# Reshaping a minibinder against a DUF6516 family protein

A leucine sits just after a proline in a short helical stretch of the target, a DUF6516 family protein from Rummeliibacillus. Around it lie a phenylalanine, a valine and several charged side chains, all facing a helical minibinder of 64 residues.

Target sequence: MNVVQQQRISEIQRLFEENLDVFDRKNPLMVKIKAKGISKVVATLPLINHPKYSATILNISETLDDDGEITSYHYGWELSQEVEKLSKQRRHITAYGNEDHSGPPMFEKDQYHHHHIPYDPAKRQHTNVKNLETVIEILKKYIVEGKIYNQSHLF

Starting binder: SSIRKILNRNGVSEEEISRYEAILKRLAEDTGGELSPFIRRLLIEEATYLSRKIAEALERAARQ

Co-folded model of the target and the binder:
Amino acid sequence: MNVVQQQRISEIQRLFEENLDVFDRKNPLMVKIKAKGISKVVATLPLINHPKYSATILNISETLDDDGEITSYHYGWELSQEVEKLSKQRRHITAYGNEDHSGPPMFEKDQYHHHHIPYDPAKRQHTNVKNLETVIEILKKYIVEGKIYNQSHLF
Amino acid sequence: SSIRKILNRNGVSEEEISRYEAILKRLAEDTGGELSPFIRRLLIEEATYLSRKIAEALERAARQ
Repeated sequence: MNVVQQQRISEIQRLFEENLDVFDRKNPLMVKIKAKGISKVVATLPLINHPKYSATILNISETLDDDGEITSYHYGWELSQEVEKLSKQRRHITAYGNEDHSGPPMFEKDQYHHHHIPYDPAKRQHTNVKNLETVIEILKKYIVEGKIYNQSHLF
Repeated sequence: SSIRKILNRNGVSEEEISRYEAILKRLAEDTGGELSPFIRRLLIEEATYLSRKIAEALERAARQ
């Protein structure tokens, strides 16, 4: 684990500790934050129960350059593994990422920021949501207000 | 084996036993400090609570 990965792990830990109105402090077993290879940080953060979806998690994957800038990311809102087992399949509610799945990376352009539609992982919408902090604020609206995800919600 | 049944009959659910075992495993596996001090503290607090609940259940069973 290198210095930029260590710094990002510490920042994600801080975001968890500062947002306990969204993250479930009563489920510390679900918290995983670690380096992956030489350039990635991956995390799973449990969310407080949603009135419809019950236990959900935020899955985080970030690729860092040598300066610690995030070059690619994926932030997924998902059913917890326990709830998924009861439903007999993994359920992605939505996700935000900049990964290009159709060809060579377009790292010089921002056109691949997109929002995944639930129950159809091939469907994507363009979004201006580009960072973890904004994703946390969006999730706070769903979790605290009890809103059901709707594909017409534009963030 | 039969200890789990004794615990279940004395107010400690199978979920609570499994959770206790999982916490102890997670703390034992944390050799590189990947748990933040905050998360580690939350795990220890839950383990302490469950340990006391288990001890009370076993004492209750011994009085039966």

Every structure and outcome here is a computed prediction, with no measured affinity behind it.

At the start, the binder's second helix meets the target's L29, while its third helix covers the target's F16, P28 and V31. All replacements are in the binder, and each variant is compared with the running best, initially the starting design.

## 1. What do R19->L and F38->V do?

The pair is predicted to weaken binding. R19, in the second helix, only grazes the target's L29, but F38, in the third, rests against the target's F16, E17 and L20. Valine may be too short to cover that patch, though the variant has no reliable placement to show it.

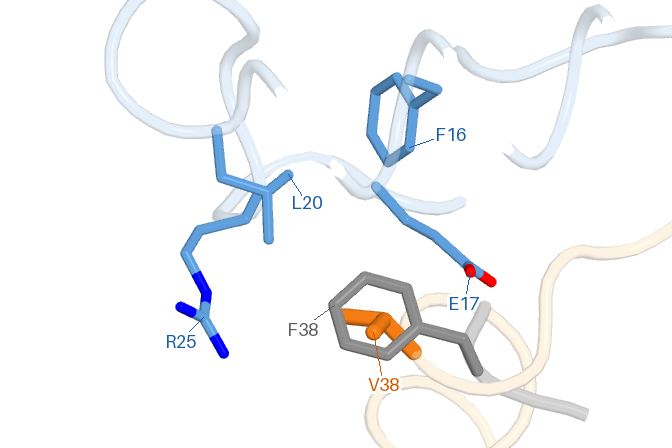
F38->V near the target's F16, E17 and L20, with the old side chain gray, the new one orange and target residues blue. Only one of the repeated predictions is pictured each time, with dashes for its possible hydrogen bonds; the text counts only contacts that most of the models share.

## 2. How do A22->Y and L42->W fare?

The calculation disfavors them. A22 lies against the target's L29, and L42 against its R25 and P28. Both positions gain large rings, so crowding is plausible, but the binder's position becomes too uncertain to tell.

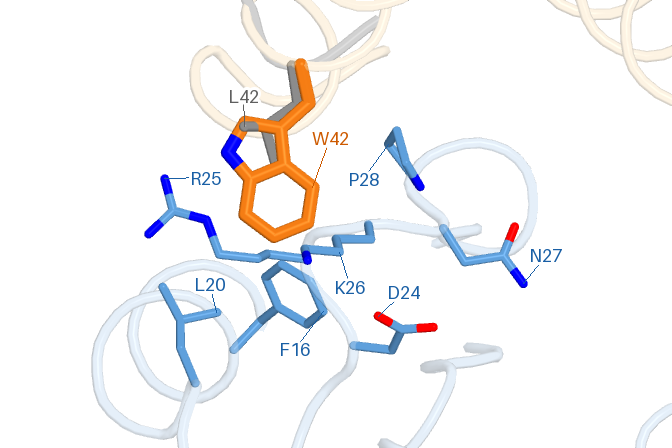
L42->W, overlaid on the earlier pose, near the target's R25 and P28.

## 3. What follows from I23->V and F38->A?

They are predicted to destabilize the complex, and no dependable arrangement emerges. Valine shortens a side chain touching the target's L29, while alanine removes the ring beside its F16. Both give up nonpolar surface, which may explain the loss.

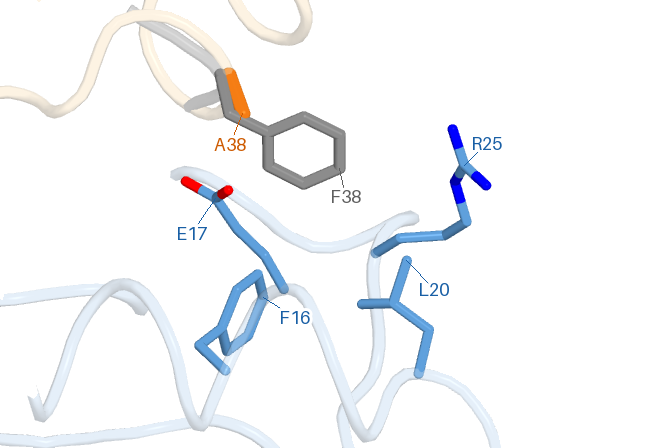
F38->A, overlaid on the earlier pose, near the target's F16, E17 and L20.

## 4. What about E34->K with F38->Y?

This variant is disfavored too. E34, in a binder loop, only brushes the target's Q13 and I33, and lysine reverses its charge. Tyrosine keeps the ring at 38 but adds a hydroxyl. With the docking uncertain, neither change can be singled out.

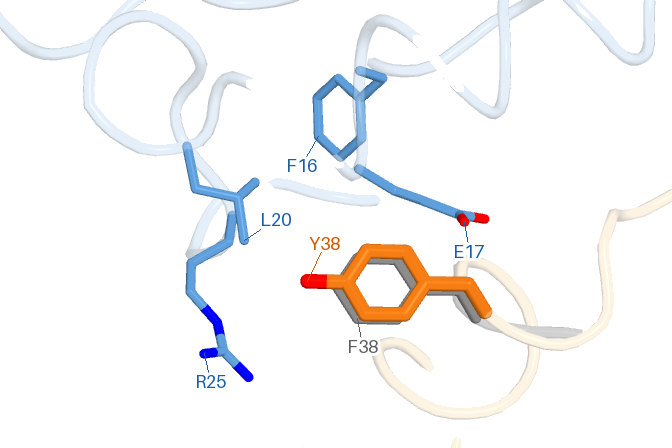
F38->Y near the target's F16, E17 and L20.

## 5. What does I39->E do alone?

Binding is predicted to weaken, and the binder finds no convincing position. I39, in the third helix, touches the target's F16 and V31. In this design, glutamate probably trades a greasy contact for a charge that is costly to bury.

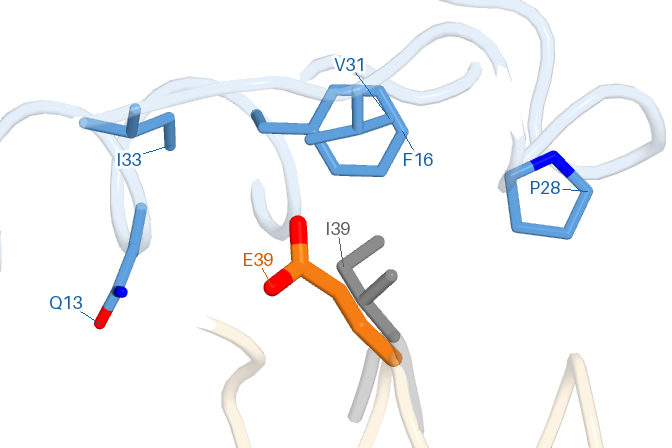
I39->E, overlaid on the earlier pose, near the target's F16 and V31.

## 6. How does F38->K combine with L42->W?

The combination is predicted to destabilize the complex. Lysine could in principle pair with the target's E17, but it gives up the ring against the target's F16. Tryptophan again adds bulk where leucine meets the target's P28. The model is too uncertain to confirm any new contact.

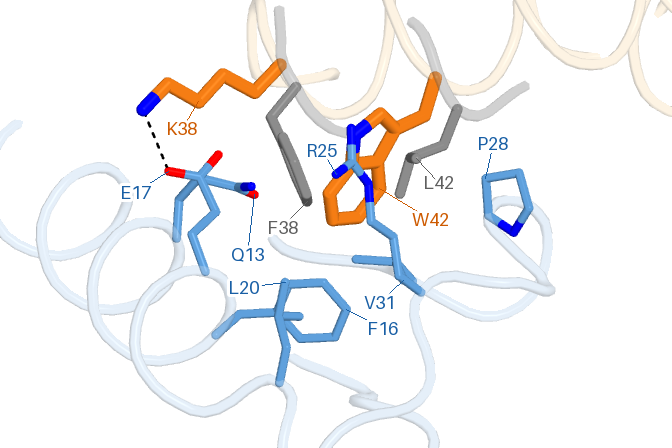
L42->W and F38->K near the target's F16, E17, R25 and P28.

## 7. What comes of R26->N and L42->Y?

The calculation disfavors the pair and cannot place it reliably. The binder's R26 hydrogen-bonds to the backbone of the target's L29 and V31, which the shorter asparagine may not reach. Tyrosine also brings a rigid ring to the leucine's spot beside the target's P28.

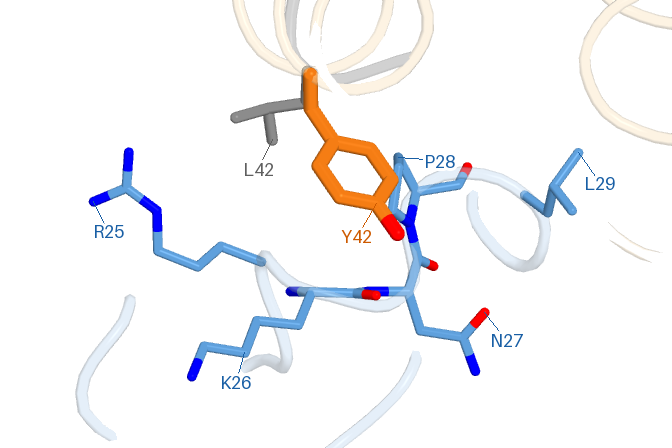
L42->Y, overlaid on the earlier pose, near the target's R25 and P28.

## 8. What happens with S36->Y and F38->R?

Weaker binding is predicted, with no settled binding mode. The small loop residue S36 sits against the target's Q13, where tyrosine may lack room. Arginine, like lysine earlier, puts a charge in place of the ring that covers the target's F16 and L20.

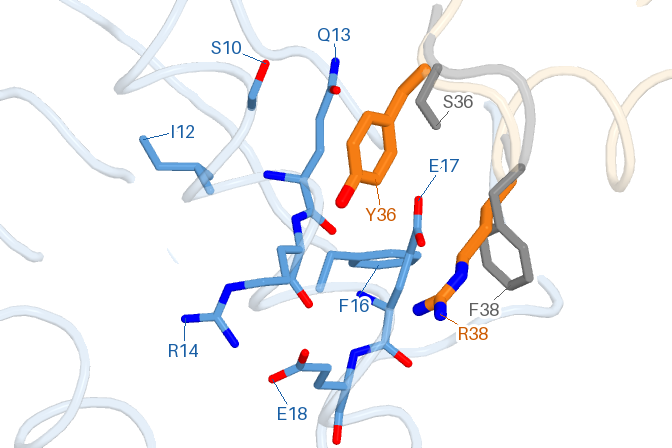
F38->R and S36->Y, overlaid on the earlier pose, near the target's Q13, F16 and E17.

## 9. Where do R19->G and L42->M lead?

They lead to a variant the calculation disfavors. Glycine removes only a faint contact with the target's L29, but it tends to loosen helices. Methionine offers the target's R25 and P28 a more flexible partner than leucine. The docking is unresolved, and so is the cause.

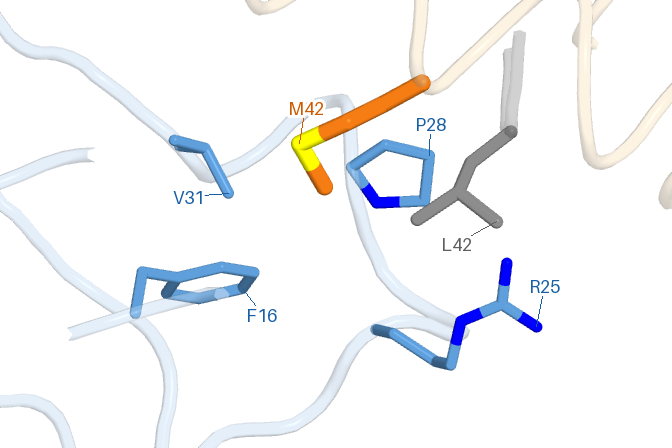
L42->M near the target's R25, P28 and V31.

## 10. What is the effect of A22->W and I23->T?

The complex is predicted to be destabilized, and its geometry is unclear. Both original residues touch the target's L29. Tryptophan may crowd that leucine, while threonine gives it a smaller, more polar neighbor.

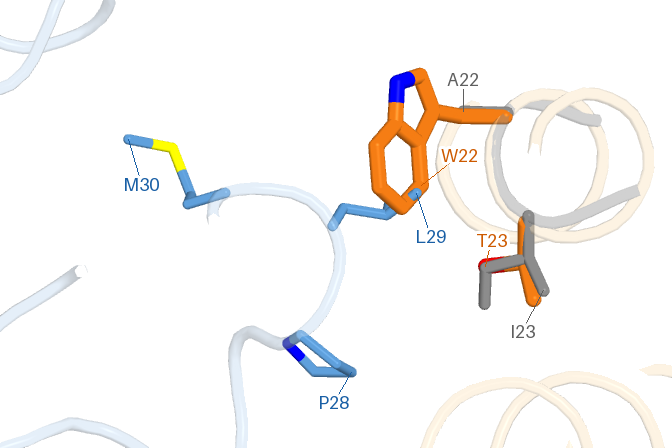
A22->W and I23->T, overlaid on the earlier pose, near the target's P28, L29 and M30.

## 11. How do I39->F and L42->V turn out?

They are predicted to weaken binding. Position 39, facing the target's F16 and V31, grows, while position 42, facing its R25 and P28, shrinks. Both stay nonpolar, so shape may matter here, though no trustworthy model supports that reading.

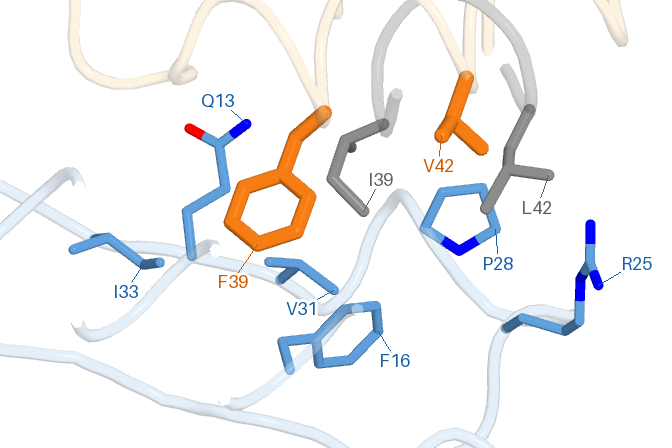
I39->F and L42->V near the target's F16, P28 and V31.

## 12. What if R26->F accompanies I39->E?

The variant is disfavored and lacks a credible placement. A phenylalanine side chain cannot make arginine's hydrogen bonds to the backbone of the target's L29 and V31. Since I39->E is already disfavored alone, this says little about position 26.

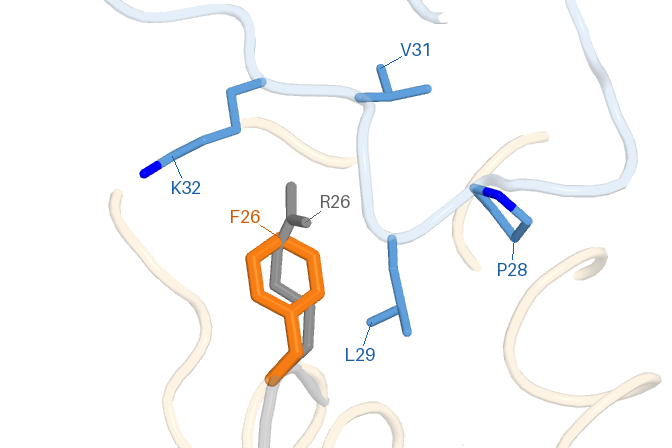
R26->F, overlaid on the earlier pose, near the target's L29 and V31.

## 13. What do E34->Y and I39->K bring?

They bring a predicted weakening of binding, so the starting design remains the running best. Tyrosine replaces a loop residue at the fringe of the target's Q13 and I33. Lysine may place a charge awkwardly by the target's F16 and V31, but the docking is again doubtful.

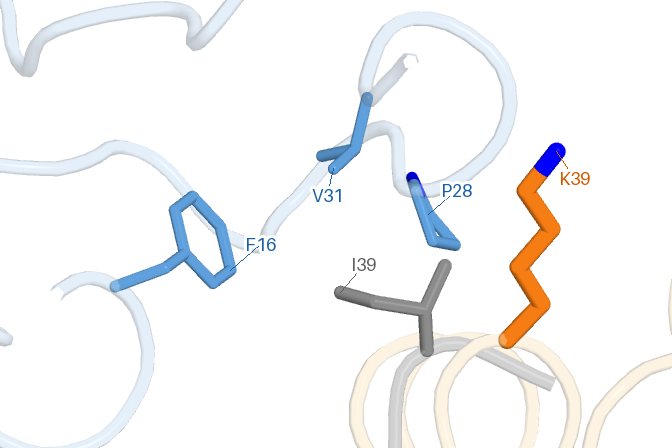
I39->K near the target's F16, P28 and V31.

## 14. What changes with L7->A and Y49->R?

The pair is predicted to stabilize the complex, and this variant becomes the running best. Neither position 7, in the first helix, nor position 49, in the third, touches the target consistently before or after. The contacts do not explain the gain.

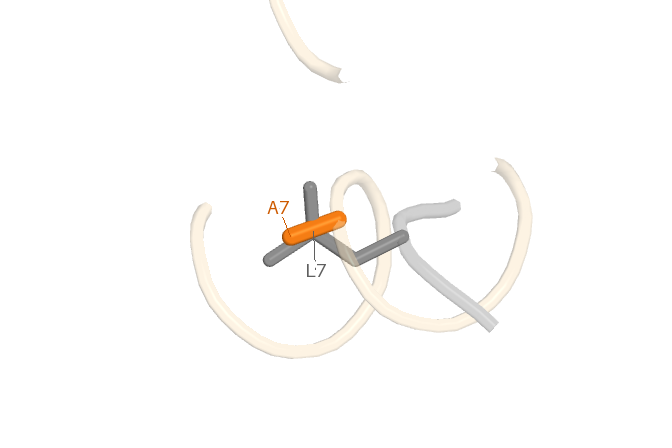
L7->A, with no target residue close enough to be drawn.

## 15. How does I39->E fare with L43->M?

Together they are predicted to strengthen binding greatly, and both are carried forward. I39 rests on the target's V31, whereas glutamate only skims its V31, K32 and I33. Methionine keeps leucine's contacts with the target's P28 and L29.

The whole binder shifts. Its R19 now touches the target's K26 and hydrogen-bonds to that residue's backbone, and its I23 reaches the target's P28. The binder's A22 loses its close fit with the target's L29, and the binder's R26 loses both backbone hydrogen bonds.

The shift may spare glutamate the burial suspected in variant 5. Both its partner replacement and the background differ here, however, so no single change gets the credit.

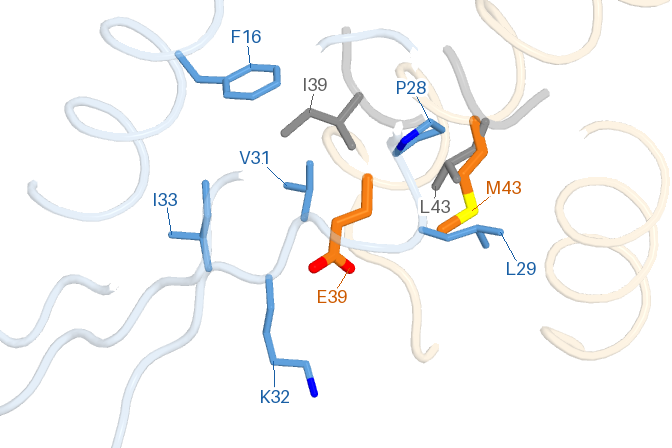
I39->E and L43->M near the target's P28, L29, V31, K32 and I33.

## 16. What results from E39->G and M43->L?

The calculation disfavors them, and the running best stands. Glycine loses the light contacts with the target's V31, K32 and I33, and may loosen the third helix. Leucine still touches the target's P28 and L29, so the visible loss is at 39, although the two effects are not separated.

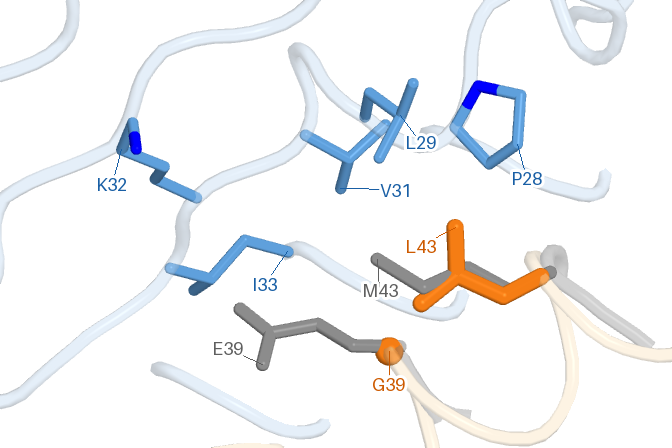
M43->L and E39->G near the target's P28, L29, V31 and I33.

## 17. What do E46->M and R49->E accomplish?

Predicted binding is essentially unchanged, and neither is kept. Methionine retains glutamate's contacts with the target's K26 and P28 and adds one with its R25. In the running best, R49 lies against the like-charged K26 of the target; glutamate instead forms a salt bridge with the target's R25. The binder's R19 also gains a hydrogen bond to the target's N27. These attractive contacts yield no net gain, perhaps because one acid is added while another is removed from the same basic loop.

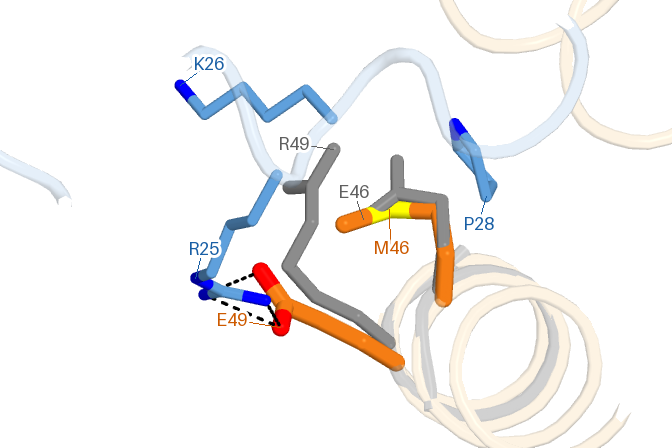
E46->M and R49->E near the target's R25, K26 and P28.

## 18. What does A22->R do alone?

It is predicted to destabilize the complex severely and is dropped. Alanine now only grazes the target's L29, yet with arginine the binder has no reliable position. Along with the tyrosine and tryptophan variants, this suggests little room for a large side chain.

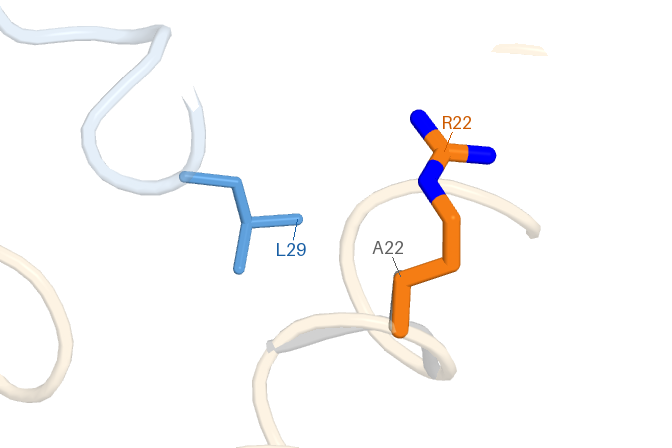
A22->R, overlaid on the earlier pose, near the target's L29.

## 19. What does R19->Y do alone?

The calculation favors it, making it the running best. Arginine touches the target's K26 and bonds to its backbone. Tyrosine instead lies along the target's N27, P28 and L29, hydrogen-bonding to N27 and to the backbone of L29. The binder's E39 gains a hydrogen bond to the backbone of the target's I33, while its I23 loses contact with the target's P28. A ring with a polar tip seems to suit this mix of nonpolar surface and exposed polar groups.

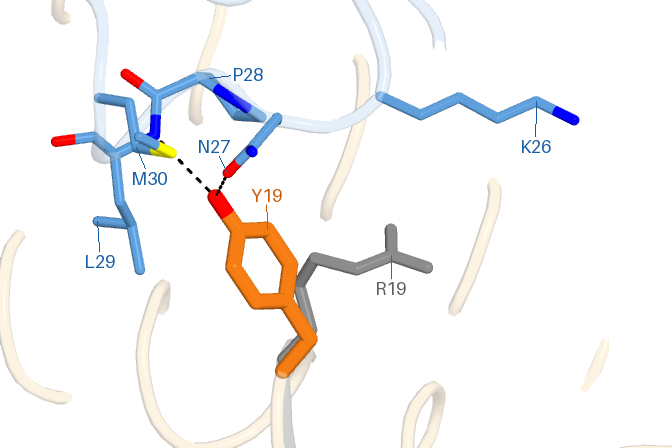
R19->Y near the target's K26, N27, P28 and L29.

## What does this target want from a binder?

Variant 19 is the overall best, carrying L7->A, R19->Y, I39->E, L43->M and Y49->R. It is predicted to bind far more strongly than the start, with a confidently modelled interface.

Final binder: SSIRKIANRNGVSEEEISYYEAILKRLAEDTGGELSPFERRLMIEEATRLSRKIAEALERAARQ

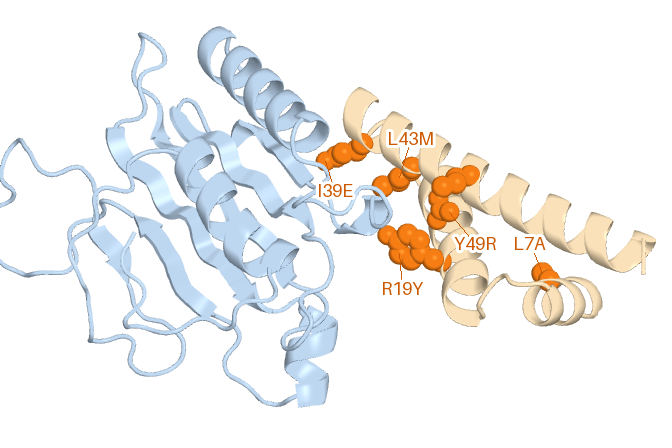
The whole final complex, with the target pale blue, the binder pale orange and side chains that differ from the start as orange spheres.

The predictions favor nonpolar cover for the target's P28 and L29. The binder's M43 touches both, its I23 and R26 meet L29, and its Y19 adds a ring with hydrogen bonds. Tyrosine at 19 is the only gain traced to a single replacement.

The target's F16 is covered by the binder's F38 and L42, with L42 also reaching the target's V31. Every variant altering either position is disfavored, though always with a second replacement, so the cautious choice is to keep phenylalanine and leucine.

Charged side chains border this core. The binder's R41 and E45 form salt bridges with the target's E17 and R25, respectively, although neither is tested by replacement. Glutamate at 39 reaches the backbone of the target's I33, but is favored only alongside M43, A7 and R49.

The predictions argue against large side chains at 22, especially arginine, and against taking a disfavored replacement in one design as a verdict for another. They also show no net reward for the charge rearrangement tried at 46 and 49, despite its new salt bridge.